# Side-chain substitutions in a nanobody designed against a Rothia carrier domain

The target was a carrier domain-containing protein from Rothia.

Target sequence: MSAFETLRPIMEKYIVEPDSLQIAFDEPTTDLFSLGMDSMGAFALLDDLAAEGAVVEFTELVENPTVEFIASRLG

Starting nanobody, numbered sequentially along the chain: QVQLQESGGGLVQAGGSLRLSCAASGSISSNNIRGWYRQAPGKEREFVAAINSGGTAKYADSVKGRFTISRDNAKNTVYLQMNSLKPEDTAVYYCAVFDSDSPAKFYWGQGTQVTVSS

The predicted pose of the binder on its target:
Amino acid sequence: MSAFETLRPIMEKYIVEPDSLQIAFDEPTTDLFSLGMDSMGAFALLDDLAAEGAVVEFTELVENPTVEFIASRLG
Amino acid sequence: QVQLQESGGGLVQAGGSLRLSCAASGSISSNNIRGWYRQAPGKEREFVAAINSGGTAKYADSVKGRFTISRDNAKNTVYLQMNSLKPEDTAVYYCAVFDSDSPAKFYWGQGTQVTVSS
């Protein structure tokens, strides 16, 4: 199973526009805040990532808010 | 454009308590996160606690159950109540604001020293 397959159902909770969600994975270096994720969503995402075994600190996510970074931590 | 001023640091014995405050001024979006970070000598700055605009808080594992972050939106101020302090909590404590407008940006205070003696 790929990190993208794991991450996609998680991210659709925080990027609700389908075109923006597609951009997040098609261009995985894209800033997730520019695609509609907000600060409350960022907090909730950390909990979801921990449930998948990825420990990501809030500062790390904010400084690297991309599918590329998050996927690298799901390894 | 955002200015942060920490206060409340000092010297305290192990087991004691301190309360840090951080007043913010300037233009911050309503959907912001306030946080506390710390840096001990010879170490990298580390996350301590953060709180979003709705009051949901997150903590580093090393401080859970001992530290409480809170915010007073009317005073544009965030607090860190630090209980059961240990010598390893000794650090400069920094207030931070994360403004999630695009591009996302952190703002940092100048820091306040907390020293916990054994």

All structures and outcomes below were predicted computationally, and none was tested by experiment.

## 1. I33L

The first candidate carried I33L in CDR1, and its predicted binding was weaker than that of the starting sequence. Ile33 had rested against the target's Ser39, Phe43 and Phe58, whereas leucine gave no reliable binding pose. Since the two residues are equally large and similarly hydrophobic, the position of the side-chain branch probably mattered.

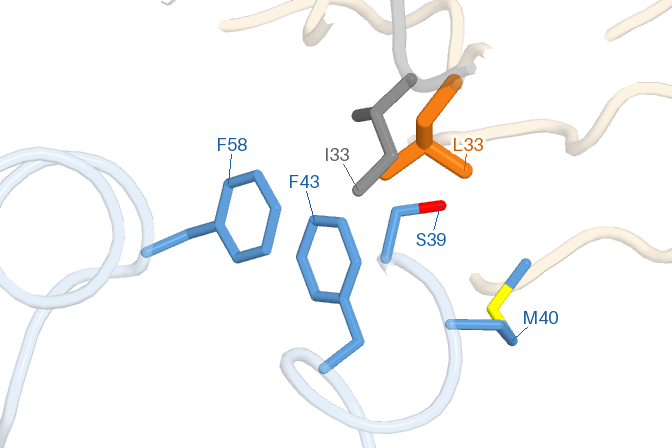
The I33L substitution, with the old side chain in gray, the new one in orange, and target residues Ser39, Met40, Phe43 and Phe58 in blue. Each close-up shows one of several predicted models, with close polar atoms joined by dashes; a bond that most other predictions lack is treated as absent in the text.

## 2. I33T

I33T was computed to be unfavorable, and the nanobody could not be placed with confidence. Threonine keeps the β-branch of isoleucine but is shorter and polar. Branching alone therefore seemed insufficient, and the target's Phe43 and Phe58 may also have required the nonpolar bulk of Ile33.

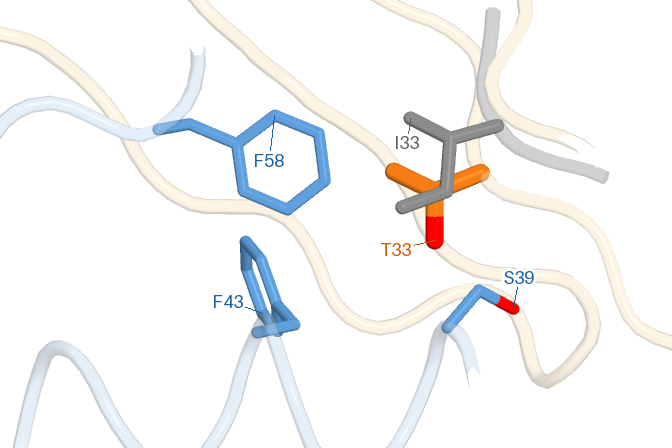
I33T beside target residues Ser39, Phe43 and Phe58.

## 3. A50L

With A50L in CDR2, predicted binding was much stronger. Ala50 had touched only the target's Phe43, while leucine reached Phe58 as well, probably filling hydrophobic space that a methyl group left empty. Elsewhere, the binder's Asn31 gained a backbone hydrogen bond with target Ser39, and its Phe106 came against target Phe58. This candidate became the parent sequence.

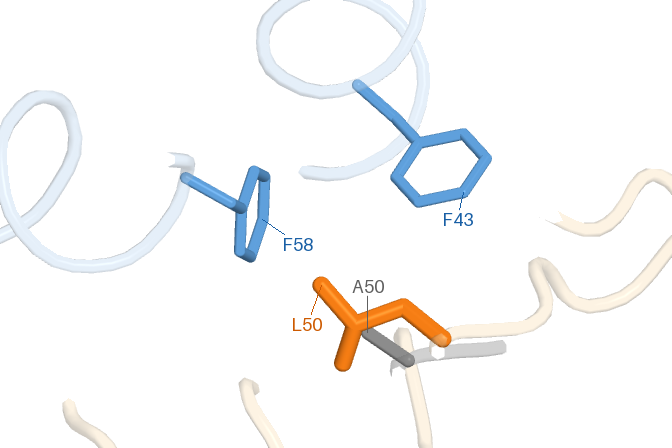
A50L with the target's Phe43 and Phe58.

## 4. A104R

Introducing A104R into CDR3 weakened predicted binding. Like alanine, arginine lay against the target's Phe33, and it added a salt bridge to target Asp31. The contacts did not explain the loss, although an exposed salt bridge often repays little of the cost of immobilizing a long side chain. Ala104 was retained.

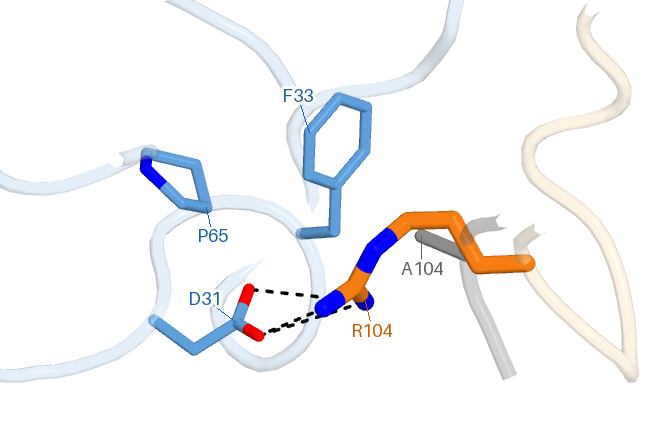
A104R near target residues Asp31, Phe33 and Pro65.

## 5. N52W

The CDR2 substitution N52W was computed to be unfavorable and was not kept. Tryptophan met the same target residues as asparagine, Met40 and Phe43. New hydrogen bonds appeared from the binder's Asn31 to target Asp38 and from its Ser100 to target Ser39. These gains left the outcome unexplained, though the large ring may have fitted poorly.

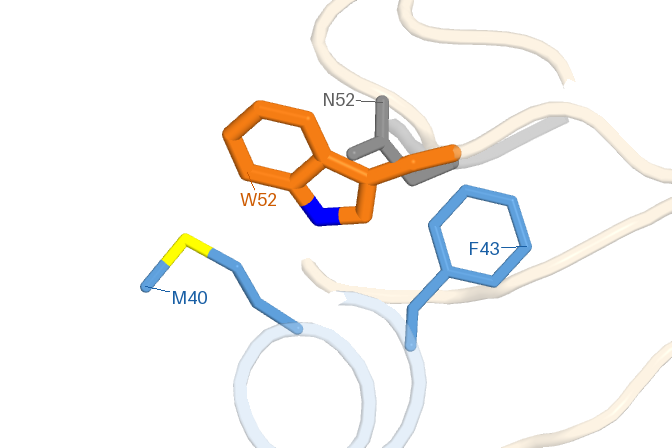
N52W alongside Met40 and Phe43 of the target.

## 6. S102P

S102P, in CDR3, left predicted binding essentially unchanged. Neither serine nor proline made a lasting contact with the target, and the loop apparently tolerated the more restricted backbone of proline. The parent sequence kept Ser102.

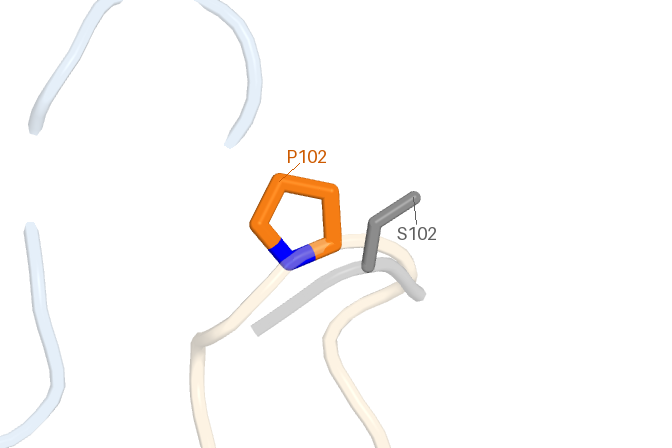
S102P, with no target residue near enough to be drawn.

## 7. N52P

The next candidate, N52P, was computed to be roughly neutral. Proline preserved the packing of asparagine against the target's Met40 and Phe43, and the binder's Ser100 gained hydrogen bonding to target Ser39. Taken with the tryptophan result, this suggested that position 52 suited a compact residue and did not depend on an amide. Asn52 remained in place.

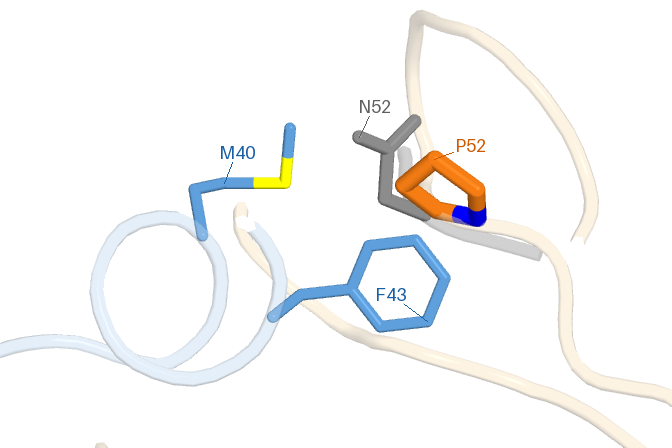
N52P next to the target's Met40 and Phe43.

## 8. S100K

Predicted binding was weaker with S100K in CDR3, and the substitution was discarded. Ser100 had nestled against the target's Phe33, Asp38 and Ser39, forming a hydrogen bond to the Ser39 backbone. The candidate adopted a different pose, in which lysine touched target Tyr14 and formed a salt bridge with Asp48, but also approached the like charge of target Lys13. The original site probably could not accommodate so long a charged side chain.

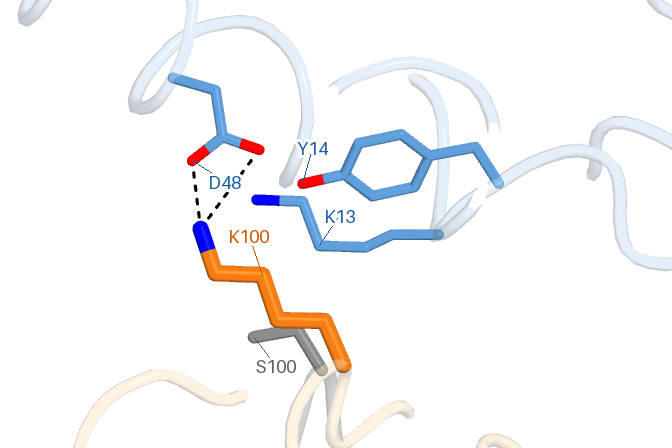
S100K with target residues Lys13, Tyr14 and Asp48, the earlier binder being superimposed on the new pose.

## 9. I33F

I33F was computed to be strongly unfavorable. The contacts of Ile33 with the target's Ser39, Phe43 and Phe58 gave way to an uncertain placement of the whole nanobody. Although aromatic rings often pack well together, a rigid phenyl group was probably too broad for this space.

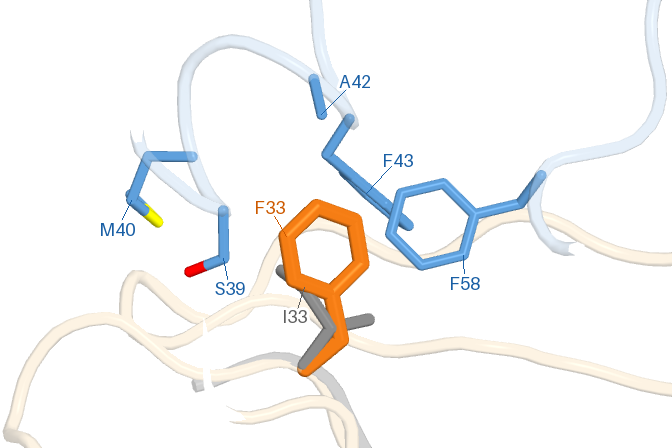
I33F superimposed on the earlier design's pose, among target residues Ser39, Met40, Ala42, Phe43 and Phe58.

## 10. F106L

The candidate bearing F106L in CDR3 had much stronger predicted binding and became the new parent sequence. Phenylalanine had contacted the target's Phe58, Thr59 and Val62, while leucine kept Thr59 and met Glu63 in place of the others. The binder's framework Tyr37 also gained packing and a hydrogen bond with target Glu57, and its Thr56 reached target Phe43. The smaller side chain may have let the nanobody settle more closely, so that the benefit arose elsewhere in the interface.

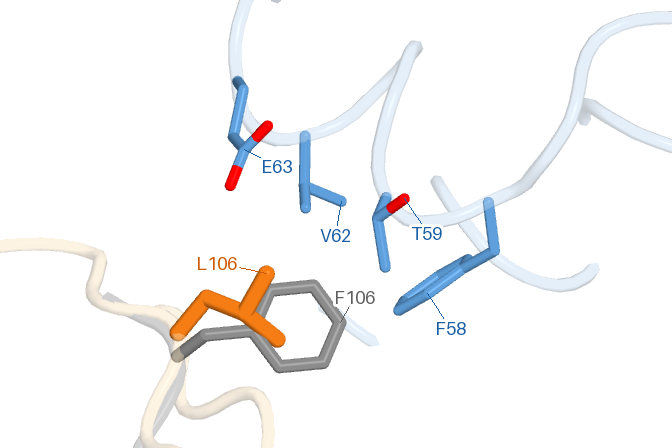
F106L and target residues Phe58, Thr59, Val62 and Glu63.

## 11. A57T

A57T in CDR2 made no appreciable difference to predicted binding. Alanine had no persistent contact with the target, and threonine only grazed its Phe43. The position appeared to lie at the margin of the interface, and Ala57 was kept.

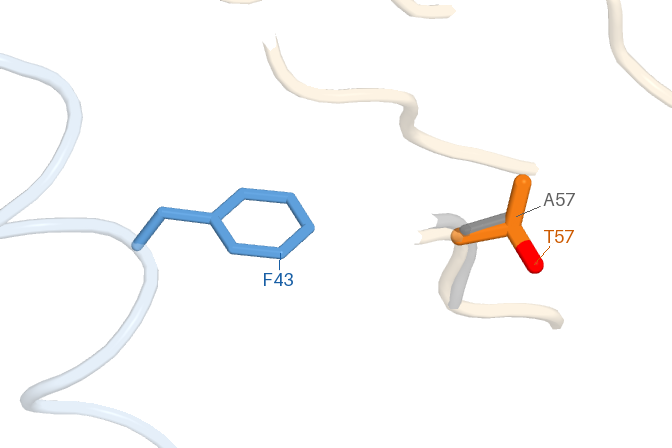
A57T near the target's Phe43.

## 12. I33W

Under I33W, predicted binding was far weaker. No dependable pose emerged to replace the packing of Ile33 on the target's Ser39, Phe43 and Phe58. As with phenylalanine, the likely cause was a ring too large for a site that fitted isoleucine closely.

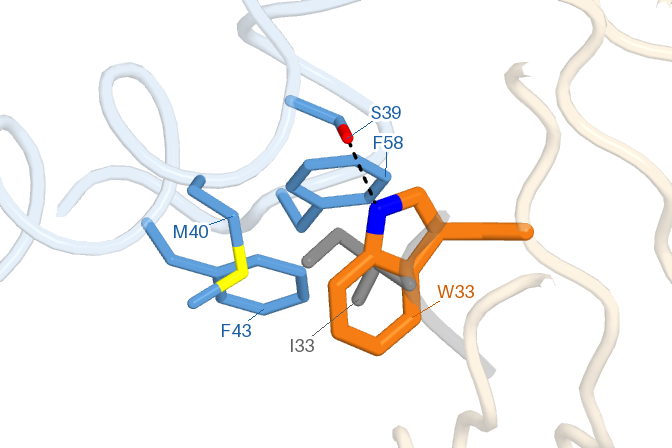
I33W among target residues Ser39, Met40, Phe43 and Phe58.

## 13. F98Q

The CDR3 substitution F98Q was computed to be highly unfavorable. Phe98 had sat against the target's Phe33, Ser39, Phe58 and Val62, and with glutamine the binding arrangement became uncertain. This mostly nonpolar patch would offer an amide few hydrogen-bonding partners, which suggested that the phenyl ring served as a hydrophobic anchor.

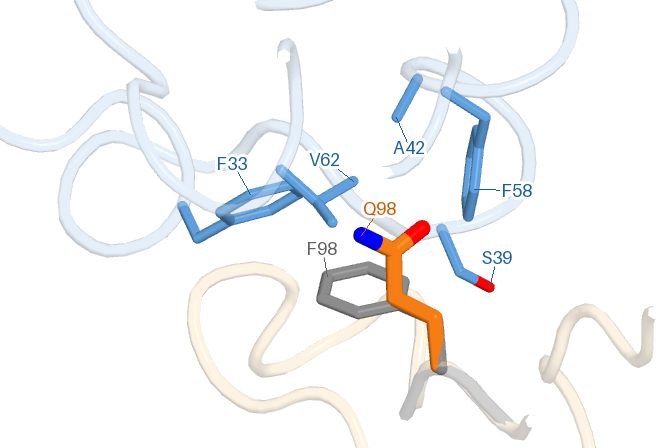
F98Q overlaid on the earlier design's pose, with target residues Phe33, Ser39, Ala42, Phe58 and Val62.

## 14. K58H

K58H, in CDR2, greatly weakened predicted binding. The binder's Lys58 had lain along the target's Phe43 and Leu46 and formed a salt bridge with Asp47, whereas histidine yielded no trustworthy pose. Being shorter and mostly uncharged at neutral pH, histidine probably reproduced neither the aliphatic packing nor the charge pairing, although this candidate could not separate the two.

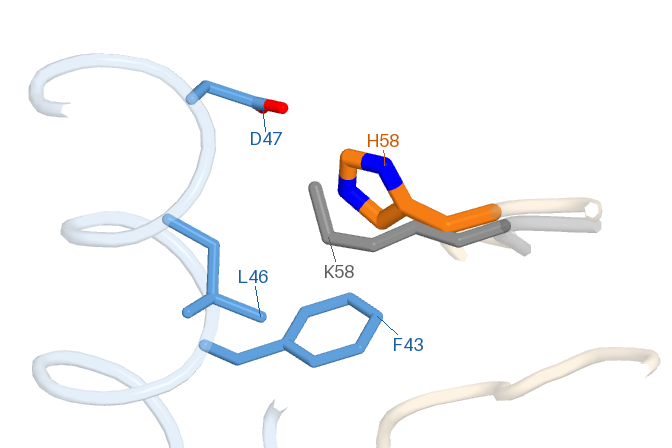
K58H beside the target's Phe43, Leu46 and Asp47.

## 15. L50A

The reversion L50A was computed to be markedly unfavorable. Without Leu50 against the target's Phe43 and Phe58, the nanobody had no well-defined placement. Leu106 was still present, so it apparently could not compensate for the loss of hydrophobic bulk at position 50.

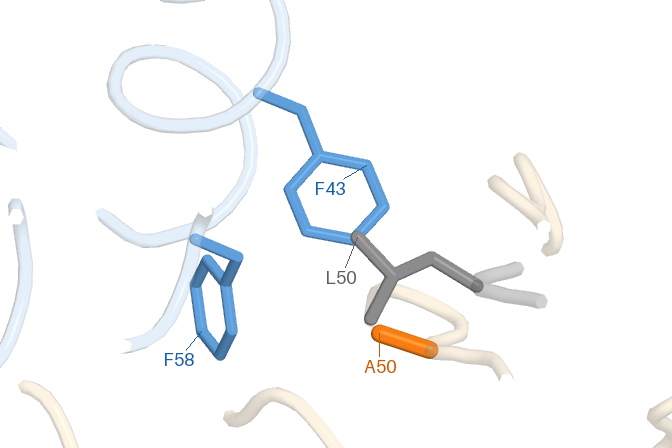
L50A with target residues Phe43 and Phe58.

## 16. L50I

With L50I, predicted binding was about the same as that of the parent sequence, which kept Leu50. Isoleucine preserved the contacts with the target's Phe43 and Phe58. In contrast to binder position 33, this site seemed to need aliphatic volume without demanding a particular branching pattern.

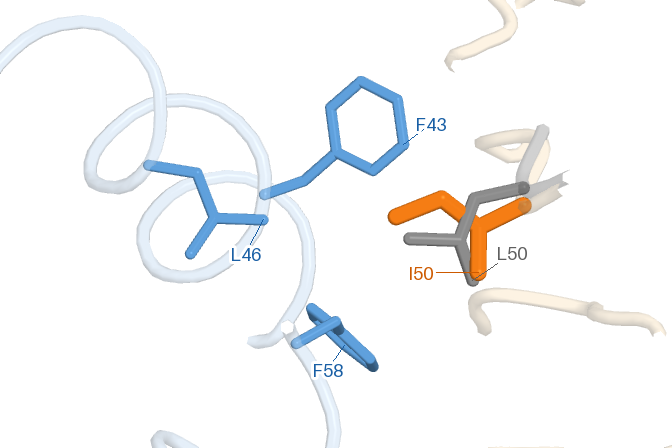
L50I near Phe43, Leu46 and Phe58 of the target.

## 17. I33R

For I33R, predicted binding was much weaker, and no convincing pose was found. Arginine would have brought a long, charged side chain to the place where Ile33 met the target's Ser39, Phe43 and Phe58. Crowding and the cost of burying a charge were both plausible causes.

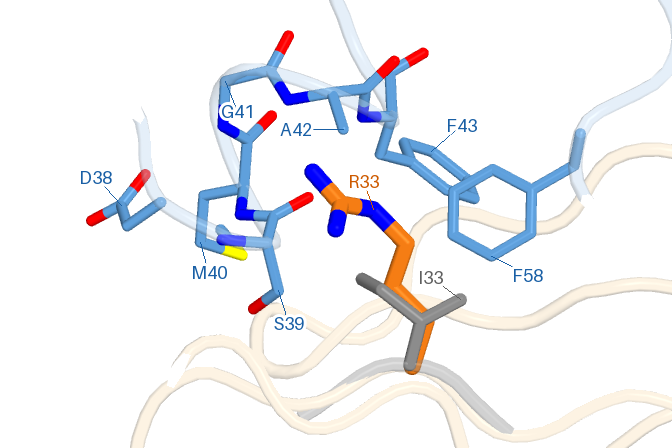
I33R superimposed on the earlier design's pose, with target residues including Asp38, Ser39, Met40, Phe43 and Phe58.

## The final design and the preferences of the target

The best design carried A50L and F106L. Its interface was modelled with confidence, and its predicted binding was much stronger than that of the starting nanobody.

Final sequence: QVQLQESGGGLVQAGGSLRLSCAASGSISSNNIRGWYRQAPGKEREFVALINSGGTAKYADSVKGRFTISRDNAKNTVYLQMNSLKPEDTAVYYCAVFDSDSPAKLYWGQGTQVTVSS

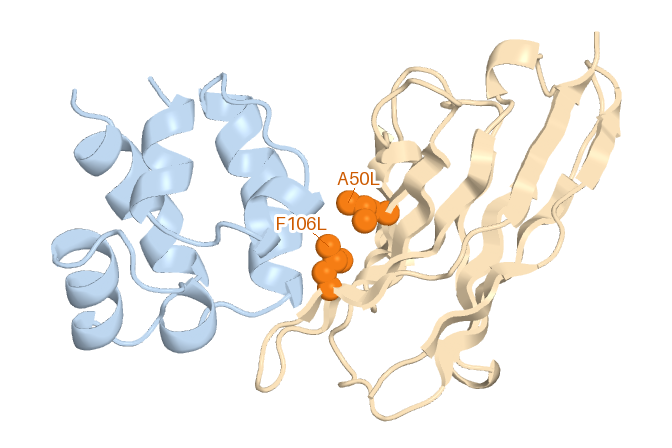
The final complex, with the target in pale blue, the binder in pale orange, and the side chains that differ from the start as orange spheres.

The predictions favored closely fitted hydrophobic side chains over the target's helical surface around Phe33, Phe43 and Phe58. Binder positions 33, 50 and 98 formed this core, calling for isoleucine at 33, leucine or isoleucine at 50, and phenylalanine over glutamine at 98. At position 106, leucine was preferred to phenylalanine and was accompanied by a hydrogen bond from the binder's Tyr37 to target Glu57.

Around the core, the predictions favored lysine at binder position 58, reaching target Asp47, and a small serine at 100, hydrogen bonded to target Ser39. Position 52 accepted compact asparagine or proline, while 57 and 102 tolerated the single substitution tried at each. The changes to avoid, on this computed evidence, were any of the tested replacements for Ile33, loss of bulk at 50, a polar amide at 98, tryptophan at 52, histidine at 58, and long basic side chains at 100 or 104, even where these made a new salt bridge.